# An antibody Fv against a thiamine-binding protein domain

The binder covered a face of β-strands and the adjoining loops on a thiamine-binding protein domain-containing protein from Actinomycetota. The strands presented mostly threonines and charged side chains, while the loops presented prolines and phenylalanines.

Target sequence: MADITIEFTIEPFTDGAPGAHVTRAIEAVEALGISVEIGPFGSTVRVDETRAGEVLSALTTAAYANGATHVTIDTEKSASA

Starting Fv: VH: QVQLQESGPGLVKPSETLSLTCTVSGFSVSSALLHWVRQAPGKGLEWLGVIFAGGGTAYNTPFTSRLTISVDTSKNQFSLKLSSVTAADTAVYYCARGLAHYFKHWGQGTLVTVSS VL: EIVLTQSPDFQSVTPKEKVTITCRASQSIGKNLHWYQQKPDQSPKLLIKHADELQSGIPSRFSGSGSGTDFTLTINSLEAEDAATYYCQQASLLPVTFGQGTKLEIK

The predicted pose of the binder on its target:
């Protein structure tokens, strides 16, 4: 049951199409079988509490390996599932 | 406790620069997306722009030539400068902390009147 | 730019009634639709995020639904303190936009 919301922003921001730092990070999370809601400022993932650390590791590793200069992450316990 | 508070002059003359500061506590300006949103009296909400935690910016199209958003990490503040103001810029100005898609925390708002 | 159109613009309601407010997007925004309450002389307050996720600390009489272009905010058993203006907001595309607002008054 998904009870953690992870919201993240990967810089630099590019107007239009996202760079590899963003696309590779999203791909890394999706490879875990987790859907990503993508937006212009950042993305949102909902996961079970036991998988939250796995998601954070995948997204930050892929982002910085592909040119990210800053990653902002917020996590919150969600009331819906 | 997360708090945001706007400060600056309440009256600005036409053609001058509107300058506001948002002082934040309970989080670092370098850890969040920081927005300015305004509301003309009796009207709806209008997004002005954002500064990202790493310092990049994005502005709403009508404001790209007049608006600057900047951060002072040592004071834990971020600011808005809007040049060449007219009466149409009279509004309550809010600073807000956003995440990926929405505005979780808002300042109290400050009214700025543009008048001779 | 994505236009959000709310309905109704204004509604006068009796306490304990069910209230429904709609928001229609000019193009699909998935579930990237968020609802705010603004009481007079106050800043907006987040109620619902991602169309249907209740923000922590918000009473359970508030709920949201919808995806794509048609969204609904519902207040089940309205209370006097719910008199306010309600806004929807999207950030699926830049610029971020808000609906024009729906003002609720209590009889």
């Amino acid at each position: 049951m998904a009870d953690i919301t992870i919201e993240f922003t990967i810089e630099p921001f590019t107007d239009g199409a996202p760079g590899a730092h963003v696309t590779r990070a999203i791909e890394a999370v999706e490879a875990l079988g987790i859907s990503v809601e993508i937006g212009p400022f950042g993305s949102t993932v909902r996961v079970d509490e036991t998988r939250a650390g796995e998601v954070l590791s995948a997204l930050t590793t892929a982002a910085y390996a592909n040119g990210a200069t800053h990653v902002t992450i917020d996590t919150e316990k969600s009331a819906s599932a | 406790q997360v708090q945001l508070q706007e400060s600056g002059p309440g009256l600005v003359k036409p053609s001058e620069t509107l300058s506001l500061t948002c002082t934040v506590s309970g989080f670092s300006v370098s850890s969040a997306l920081l927005h300015w949103v305004r509301q003309a009296p009796g009207k709806g909400l209008e997004w002005l722009g954002v500064i990202f935690a790493g310092g990049g910016t994005a502005y709403n199209t009508p404001f790209t030539s007049r608006l600057t958003i900047s951060v002072d990490t040592s004071k834990n503040q971020f600011s808005l400068k809007l040049s060449s103001v007219t009466a149409a810029d009279t509004a309550v100005y809010y600073c807000a902390r956003g995440l990926a898609h929405y505005f979780k925390h808002w300042g109290q708002g400050t009214l700025v009147t543009v008048s001779s | 730019e994505i236009v959000l159109t709310q309905s109704p613009d204004f509604q006068s309601v009796t306490p304990k009634e069910k209230v429904t407010i709609t928001c229609r997007a000019s193009q699909s925004i998935g579930k990237n639709l968020h609802w705010y309450q603004q009481k007079p002389d106050q800043s907006p307050k987040l109620l619902i995020k991602h169309a249907d996720e209740l923000q922590s600390g918000i009473p359970s009489r508030f709920s949201g639904s919808g995806s794509g272009t048609d969204f609904t905010l519902t207040i089940n058993s309205l209370e006097a303190e719910d008199a306010a203006t309600y806004y929807c907001q999207q950030a699926s595309l830049l610029p971020v936009t808000f609906g024009q607002g729906t003002k609720l008054e209590i009889k």

All structures and binding outcomes here were computed rather than measured. Binder residues are marked HC (heavy chain) or LC (light chain), and unmarked residues belong to the target. Numbering is sequential along each chain.

## HC L99Y, LC K31S and LC L93E

HC L99, in CDR-H3, lay against E7 and D74. LC K31 in CDR-L1 only grazed E37, as LC L93 in CDR-L3 did P40. The variant scored level with the starting design, which remained the running best.

The tyrosine packed on D74 alone, and both light-chain positions stayed peripheral, consistent with little net change.

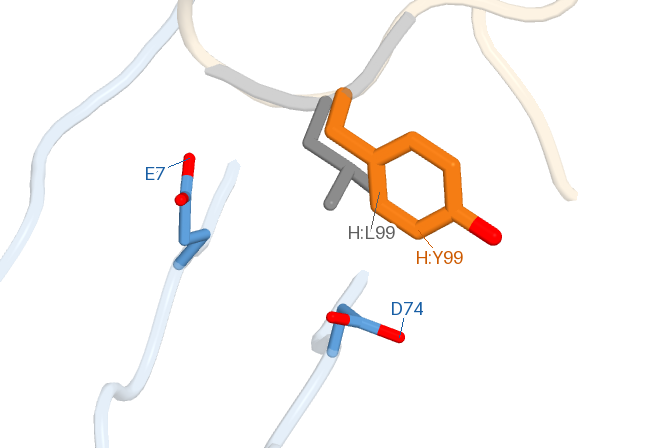
HC L99Y near E7 and D74, with the old side chain gray, the new one orange and target residues blue. Dashes in these pictures mark polar contacts in a single prediction; the text counts only contacts that most of the models share.

## HC H35L, HC G55K and HC A100Q

HC H35 in CDR-H1 rested on F41, HC G55 in CDR-H2 brushed E11, and HC A100 in CDR-H3 fitted against E7 and G42. The calculation disfavored this combination.

The lysine formed a salt bridge with E11, and the glutamine hydrogen-bonded to T9 and the F8 backbone. However, F41 lost its packing with HC positions 35 and 47, as did T9 with HC L33 and HC F52. Those losses may have outweighed the polar gains.

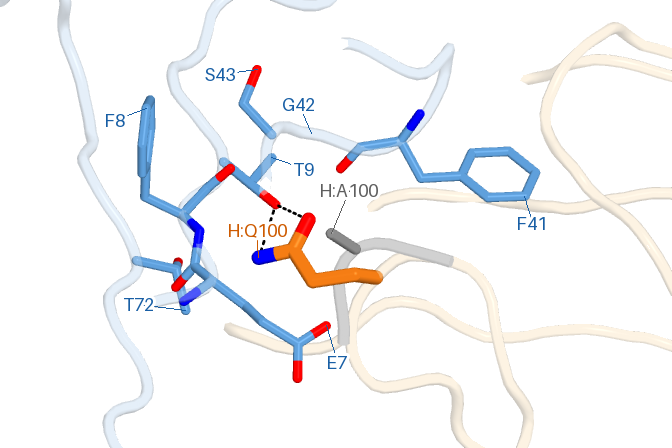
HC A100Q among E7, F8, T9 and G42.

## HC R97Q, HC Y102L and LC L94F

In CDR-H3, HC R97 just reached D74, while HC Y102 both packed on E7 and hydrogen-bonded to it. LC L94 in CDR-L3 covered P40 and F41. The modelled interaction got weaker.

The glutamine found no steady partner, the leucine hardly reached E7, and the phenylalanine held only F41. Thinner coverage of both strand and loop was a likely cause.

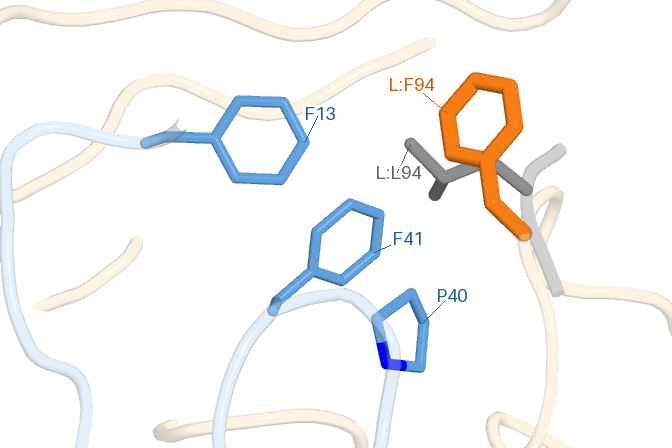
LC L94F beside F13, P40 and F41.

## HC L33Q, HC Y102F and LC L94S

HC L33 in CDR-H1 sat against T9 and F41, HC Y102 hydrogen-bonded to E7, and LC L94 contacted P40 and F41. This variant came out ahead in the prediction and became the running best.

HC Q33 hydrogen-bonded to T9 and the F41 backbone, plausibly satisfying polar groups that leucine could only cover. The phenylalanine still packed on E7, and the serine kept both loop contacts. A salt bridge from HC K104 to E76 was among the contacts lost. No single substitution could be credited.

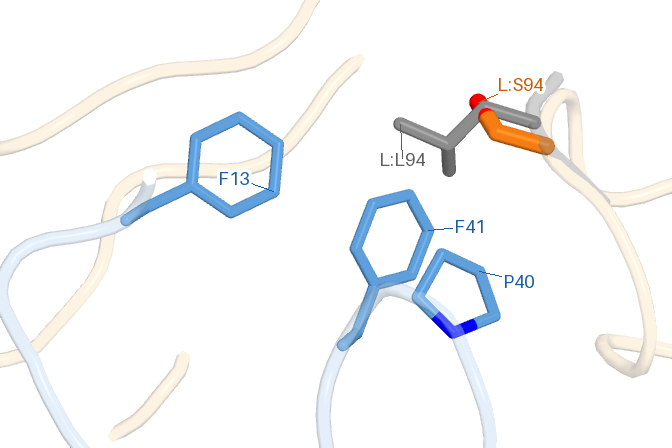
LC L94S beside F13, P40 and F41.

## HC S31N, HC A58L and HC L99Y

HC S31 in CDR-H1 skimmed T72, HC A58 in CDR-H2 leaned on F13, and HC L99 met E7 and D74. The result was a predicted loss against the running best.

HC L58 reached F41 as well as F13, the tyrosine gave up E7, and the asparagine stayed marginal. These contacts did not clearly explain the loss.

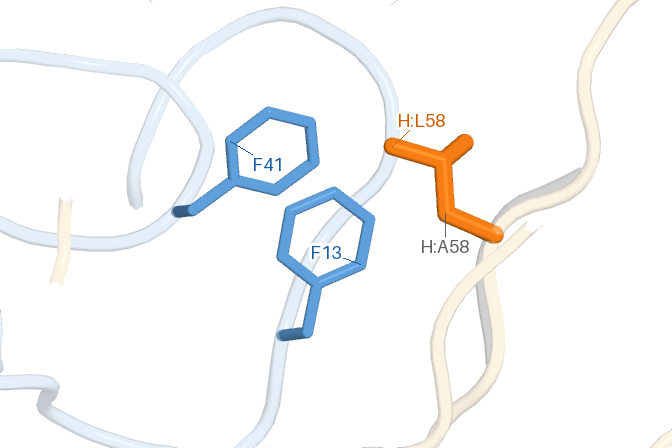
HC A58L with F13 and F41.

## HC V50I, HC F102Q and LC S94I

HC V50 in CDR-H2 touched F41, HC F102 lay on E7, and LC S94 adjoined P40 and F41. The variant scored below the running best.

Both isoleucines packed on F41, LC I94 also reached F13, and the glutamine hydrogen-bonded to E7. Elsewhere, hydrogen bonds from HC Q33 to F41, HC A53 to E11 and LC H50 to E7 disappeared. Extra bulk around the loops may have shifted these partners out of alignment.

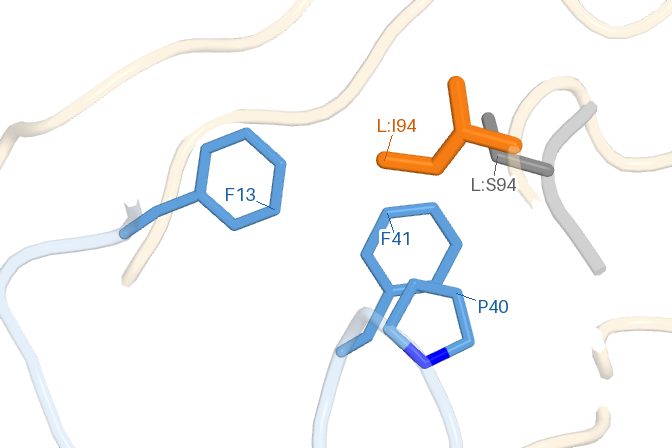
LC S94I with F13, P40 and F41.

## HC G55R, LC E53R and LC S94T

LC E53 in CDR-L2 had a salt bridge with R46 and a hydrogen bond to T5. HC G55 grazed E11, and LC S94 met P40 and F41. This set came out behind in the prediction.

LC R53 kept the T5 bond but put a positive charge beside R46, probably at some cost. HC R55 made no salt bridge with E11, and the threonine preserved the serine's contacts.

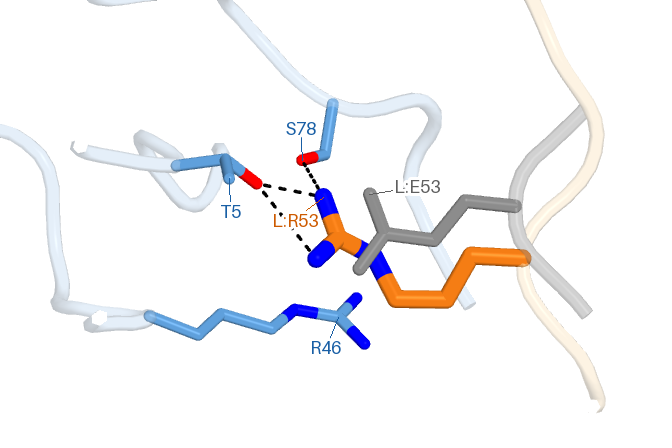
LC E53R near T5, R46 and S78.

## HC G55H, HC A58L and LC N32Y

HC G55 lay at the fringe of E11, HC A58 contacted F13, and LC N32 in CDR-L1 hydrogen-bonded through its backbone to E37. The calculation strongly disfavored the variant.

The Fv could not be placed reliably on the target, so there were no trustworthy contacts to explain why.

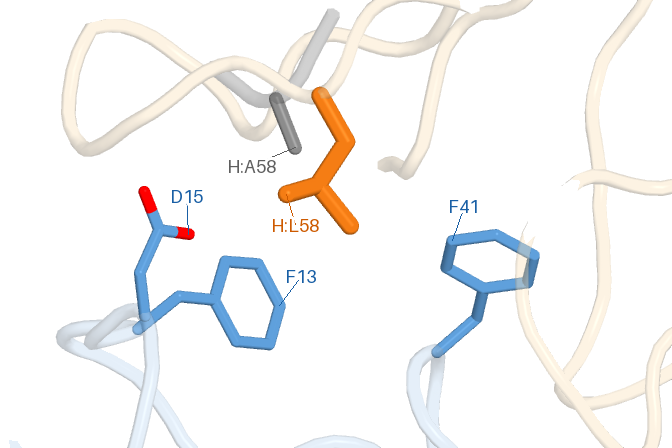
HC A58L with F13, D15 and F41.

## HC G54D, HC A100L and LC S92D

The backbone of HC G54 in CDR-H2 hydrogen-bonded to E11, HC A100 nestled against G42 and S43, and LC S92 in CDR-L3 brushed G39 and P40. A large predicted loss followed.

The modelled binding arrangement was too uncertain to interpret. Repulsion near E11 and crowding near G42 were chemically plausible causes, but only guesses.

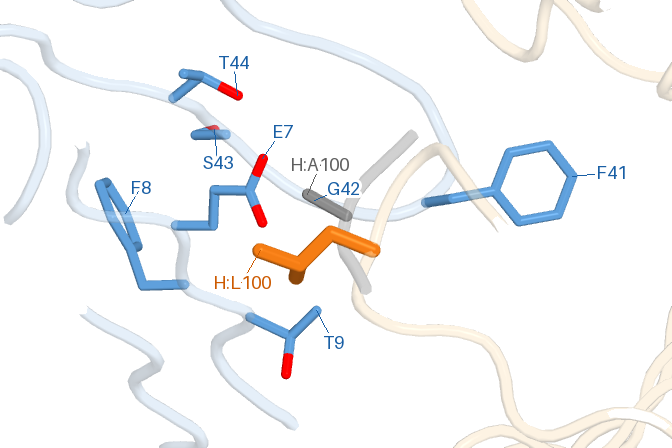
HC A100L with E7, F41, G42 and S43.

## HC L99A, HC F102Y and LC K31N

HC L99 spanned E7 and D74, HC F102 rested on E7, and LC K31 scarcely met E37. With these substitutions the modelled interaction weakened.

The tyrosine restored a hydrogen bond to E7, but the alanine lost D74 and nearly lost E7. The asparagine remained peripheral. The added bond apparently did not make up for the missing packing.

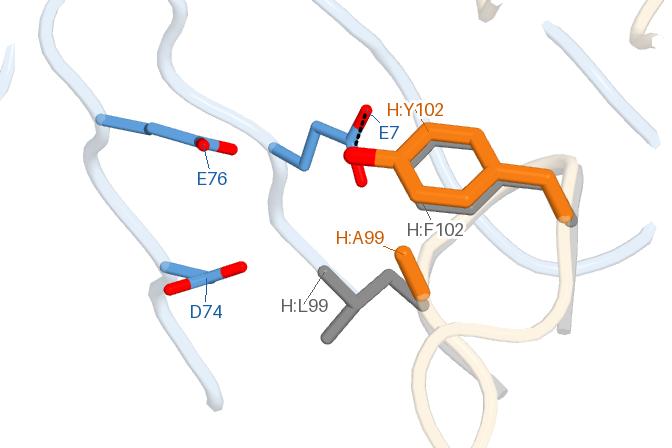
HC F102Y and HC L99A near E7, D74 and E76.

## HC L99Y, LC E53L and LC L93E

HC L99 lay on E7 and D74, LC E53 paired with R46 and T5, and LC L93 skimmed P40. The calculation favored this variant, making it the running best.

LC L53 packed on R46 in place of the salt bridge, perhaps using the arginine's nonpolar stem. The tyrosine contacted both E7 and D74, the glutamate stayed marginal, and HC K104 regained its bridge to E76. HC L99Y and LC L93E had appeared together in the variant that scored level, which hinted at a role for LC E53L, but the differing backgrounds prevented isolating it.

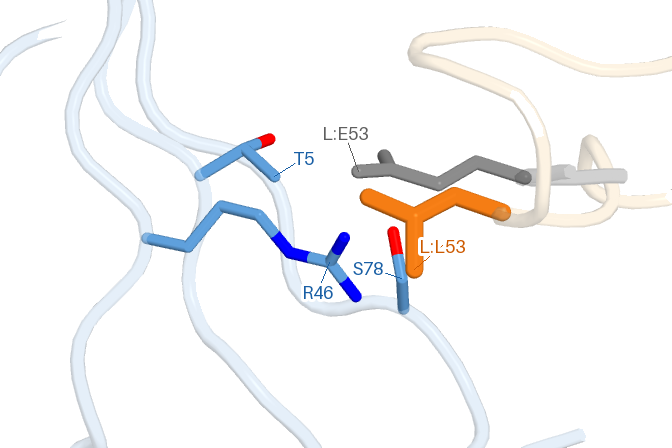
LC E53L near T5, R46 and S78.

## HC F52A, HC Y99N and LC N32Y

HC F52 in CDR-H2 reached across T9, E11, F13 and F41. HC Y99 covered E7 and D74, and the LC N32 backbone bonded to E37. The variant scored far below the running best.

The alanine lost T9 and F41, the asparagine only grazed D74, and the tyrosine packed on E37 without the hydrogen bond. Removing the aromatic rings probably left gaps in the interface.

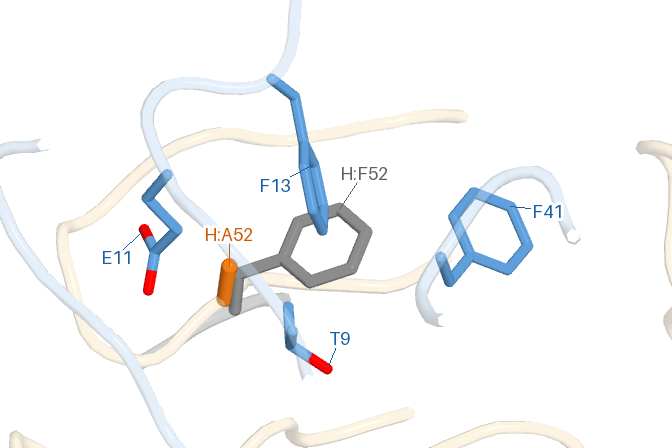
HC F52A among T9, E11, F13 and F41.

## HC Q33L, HC F102Y and LC K31S

HC Q33 hydrogen-bonded to T9 and the F41 backbone, HC F102 contacted E7, and LC K31 sat near the similarly charged R46. In the prediction, this combination fell behind.

The tyrosine and serine gained hydrogen bonds to E7 and E37, respectively. The leucine merely packed on T9, however, and the bonds from HC A53 to E11 and LC K49 to T5 vanished. This supported a preference for HC Q33 with HC F102, without separating their effects.

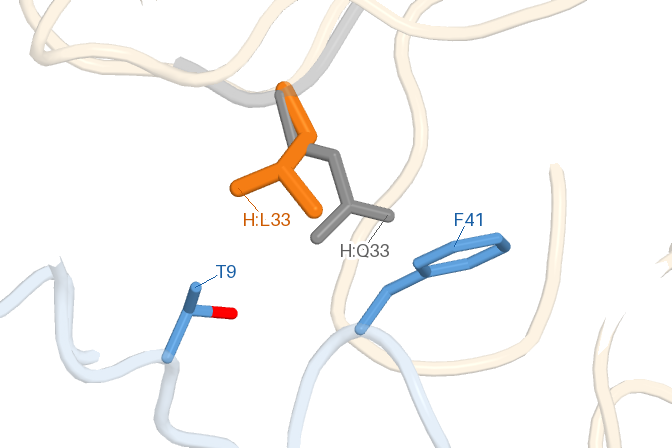
HC Q33L with T9 and F41.

## HC F52K, HC G56Y and LC L53D

HC F52 contacted T9, E11, F13 and F41, nearby HC G56 brushed E11, and LC L53 lay along R46. The modelled interaction became much weaker.

The lysine retained only F13, and HC Q33 lost its bond to T9. The tyrosine engaged F13 and D15, while the aspartate left R46 for S78 and A79. New contacts at the edges seemingly could not offset disruption at the centre.

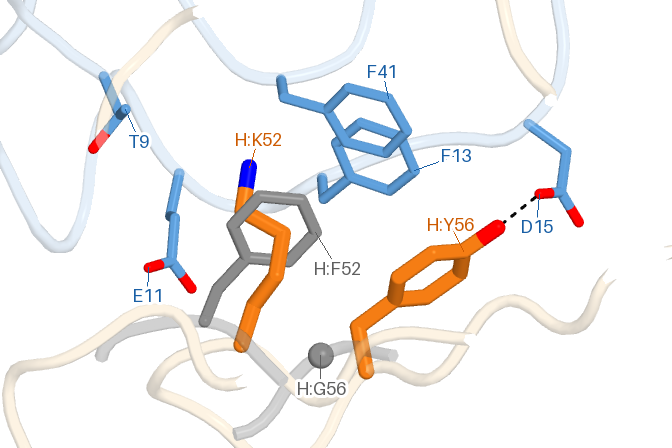
HC F52K and HC G56Y with T9, E11, F13, D15 and F41.

## HC S31N, HC G54L and HC G56D

HC S31 lightly touched T72, the HC G54 backbone bonded to E11, and HC G56 grazed that same glutamate. These substitutions gave a predicted gain and were carried forward.

HC L54 kept the backbone bond and added packing on E11 and H70. HC D56 lay against F13 and hydrogen-bonded to its backbone, while the asparagine stayed marginal. Together, the added contacts may have outweighed repulsion between the aspartate and E11.

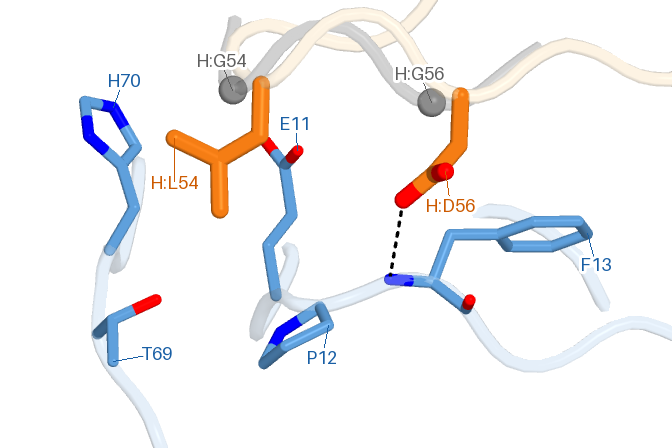
HC G54L and HC G56D near E11, F13 and H70.

## The best design and what the predictions favored

That last variant was the overall best, scoring far above the start with a confidently predicted interface. It carried HC S31N, HC L33Q, HC G54L, HC G56D, HC L99Y, HC Y102F, LC E53L, LC L93E and LC L94S.

Final Fv: VH: QVQLQESGPGLVKPSETLSLTCTVSGFSVSNAQLHWVRQAPGKGLEWLGVIFALGDTAYNTPFTSRLTISVDTSKNQFSLKLSSVTAADTAVYYCARGYAHFFKHWGQGTLVTVSS VL: EIVLTQSPDFQSVTPKEKVTITCRASQSIGKNLHWYQQKPDQSPKLLIKHADLLQSGIPSRFSGSGSGTDFTLTINSLEAEDAATYYCQQASESPVTFGQGTKLEIK

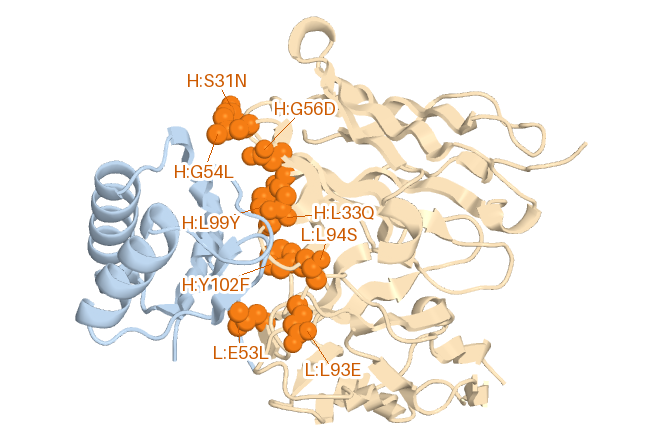
The whole final complex, with the target pale blue, the binder pale orange and side chains that differ from the start as orange spheres.

Because substitutions came in groups, preferences at individual positions were inferences. The predictions favored a hydrophobic cradle for F13 and F41, built from aromatic HC F52 with HC W47, HC V50, HC A58 and LC V96. Beside it they favored a small residue at LC 94 and a glutamine at HC 33 to bond with T9 and the F41 backbone.

On the strands, the favored pattern was aromatic packing from HC F102 on E7 and HC Y99 on D74, a small HC A100 against G42, and leucine at LC 53 along R46. HC H101 and LC H50 supplied hydrogen bonds, while HC K104 and LC K49 paired with E76. CDR-H2 did best with its backbone bonds to E11 intact and added contacts from HC L54 and HC D56.

Changes to avoid, judging by the disfavored variants, were removing the ring at HC 52 or HC 102, shrinking HC 99, enlarging HC 55, HC 58 or HC 100, and placing tyrosine at LC 32 or arginine at LC 53. Extra polar contacts generally brought no predicted gain when the existing fit around T9 and F41 was disrupted.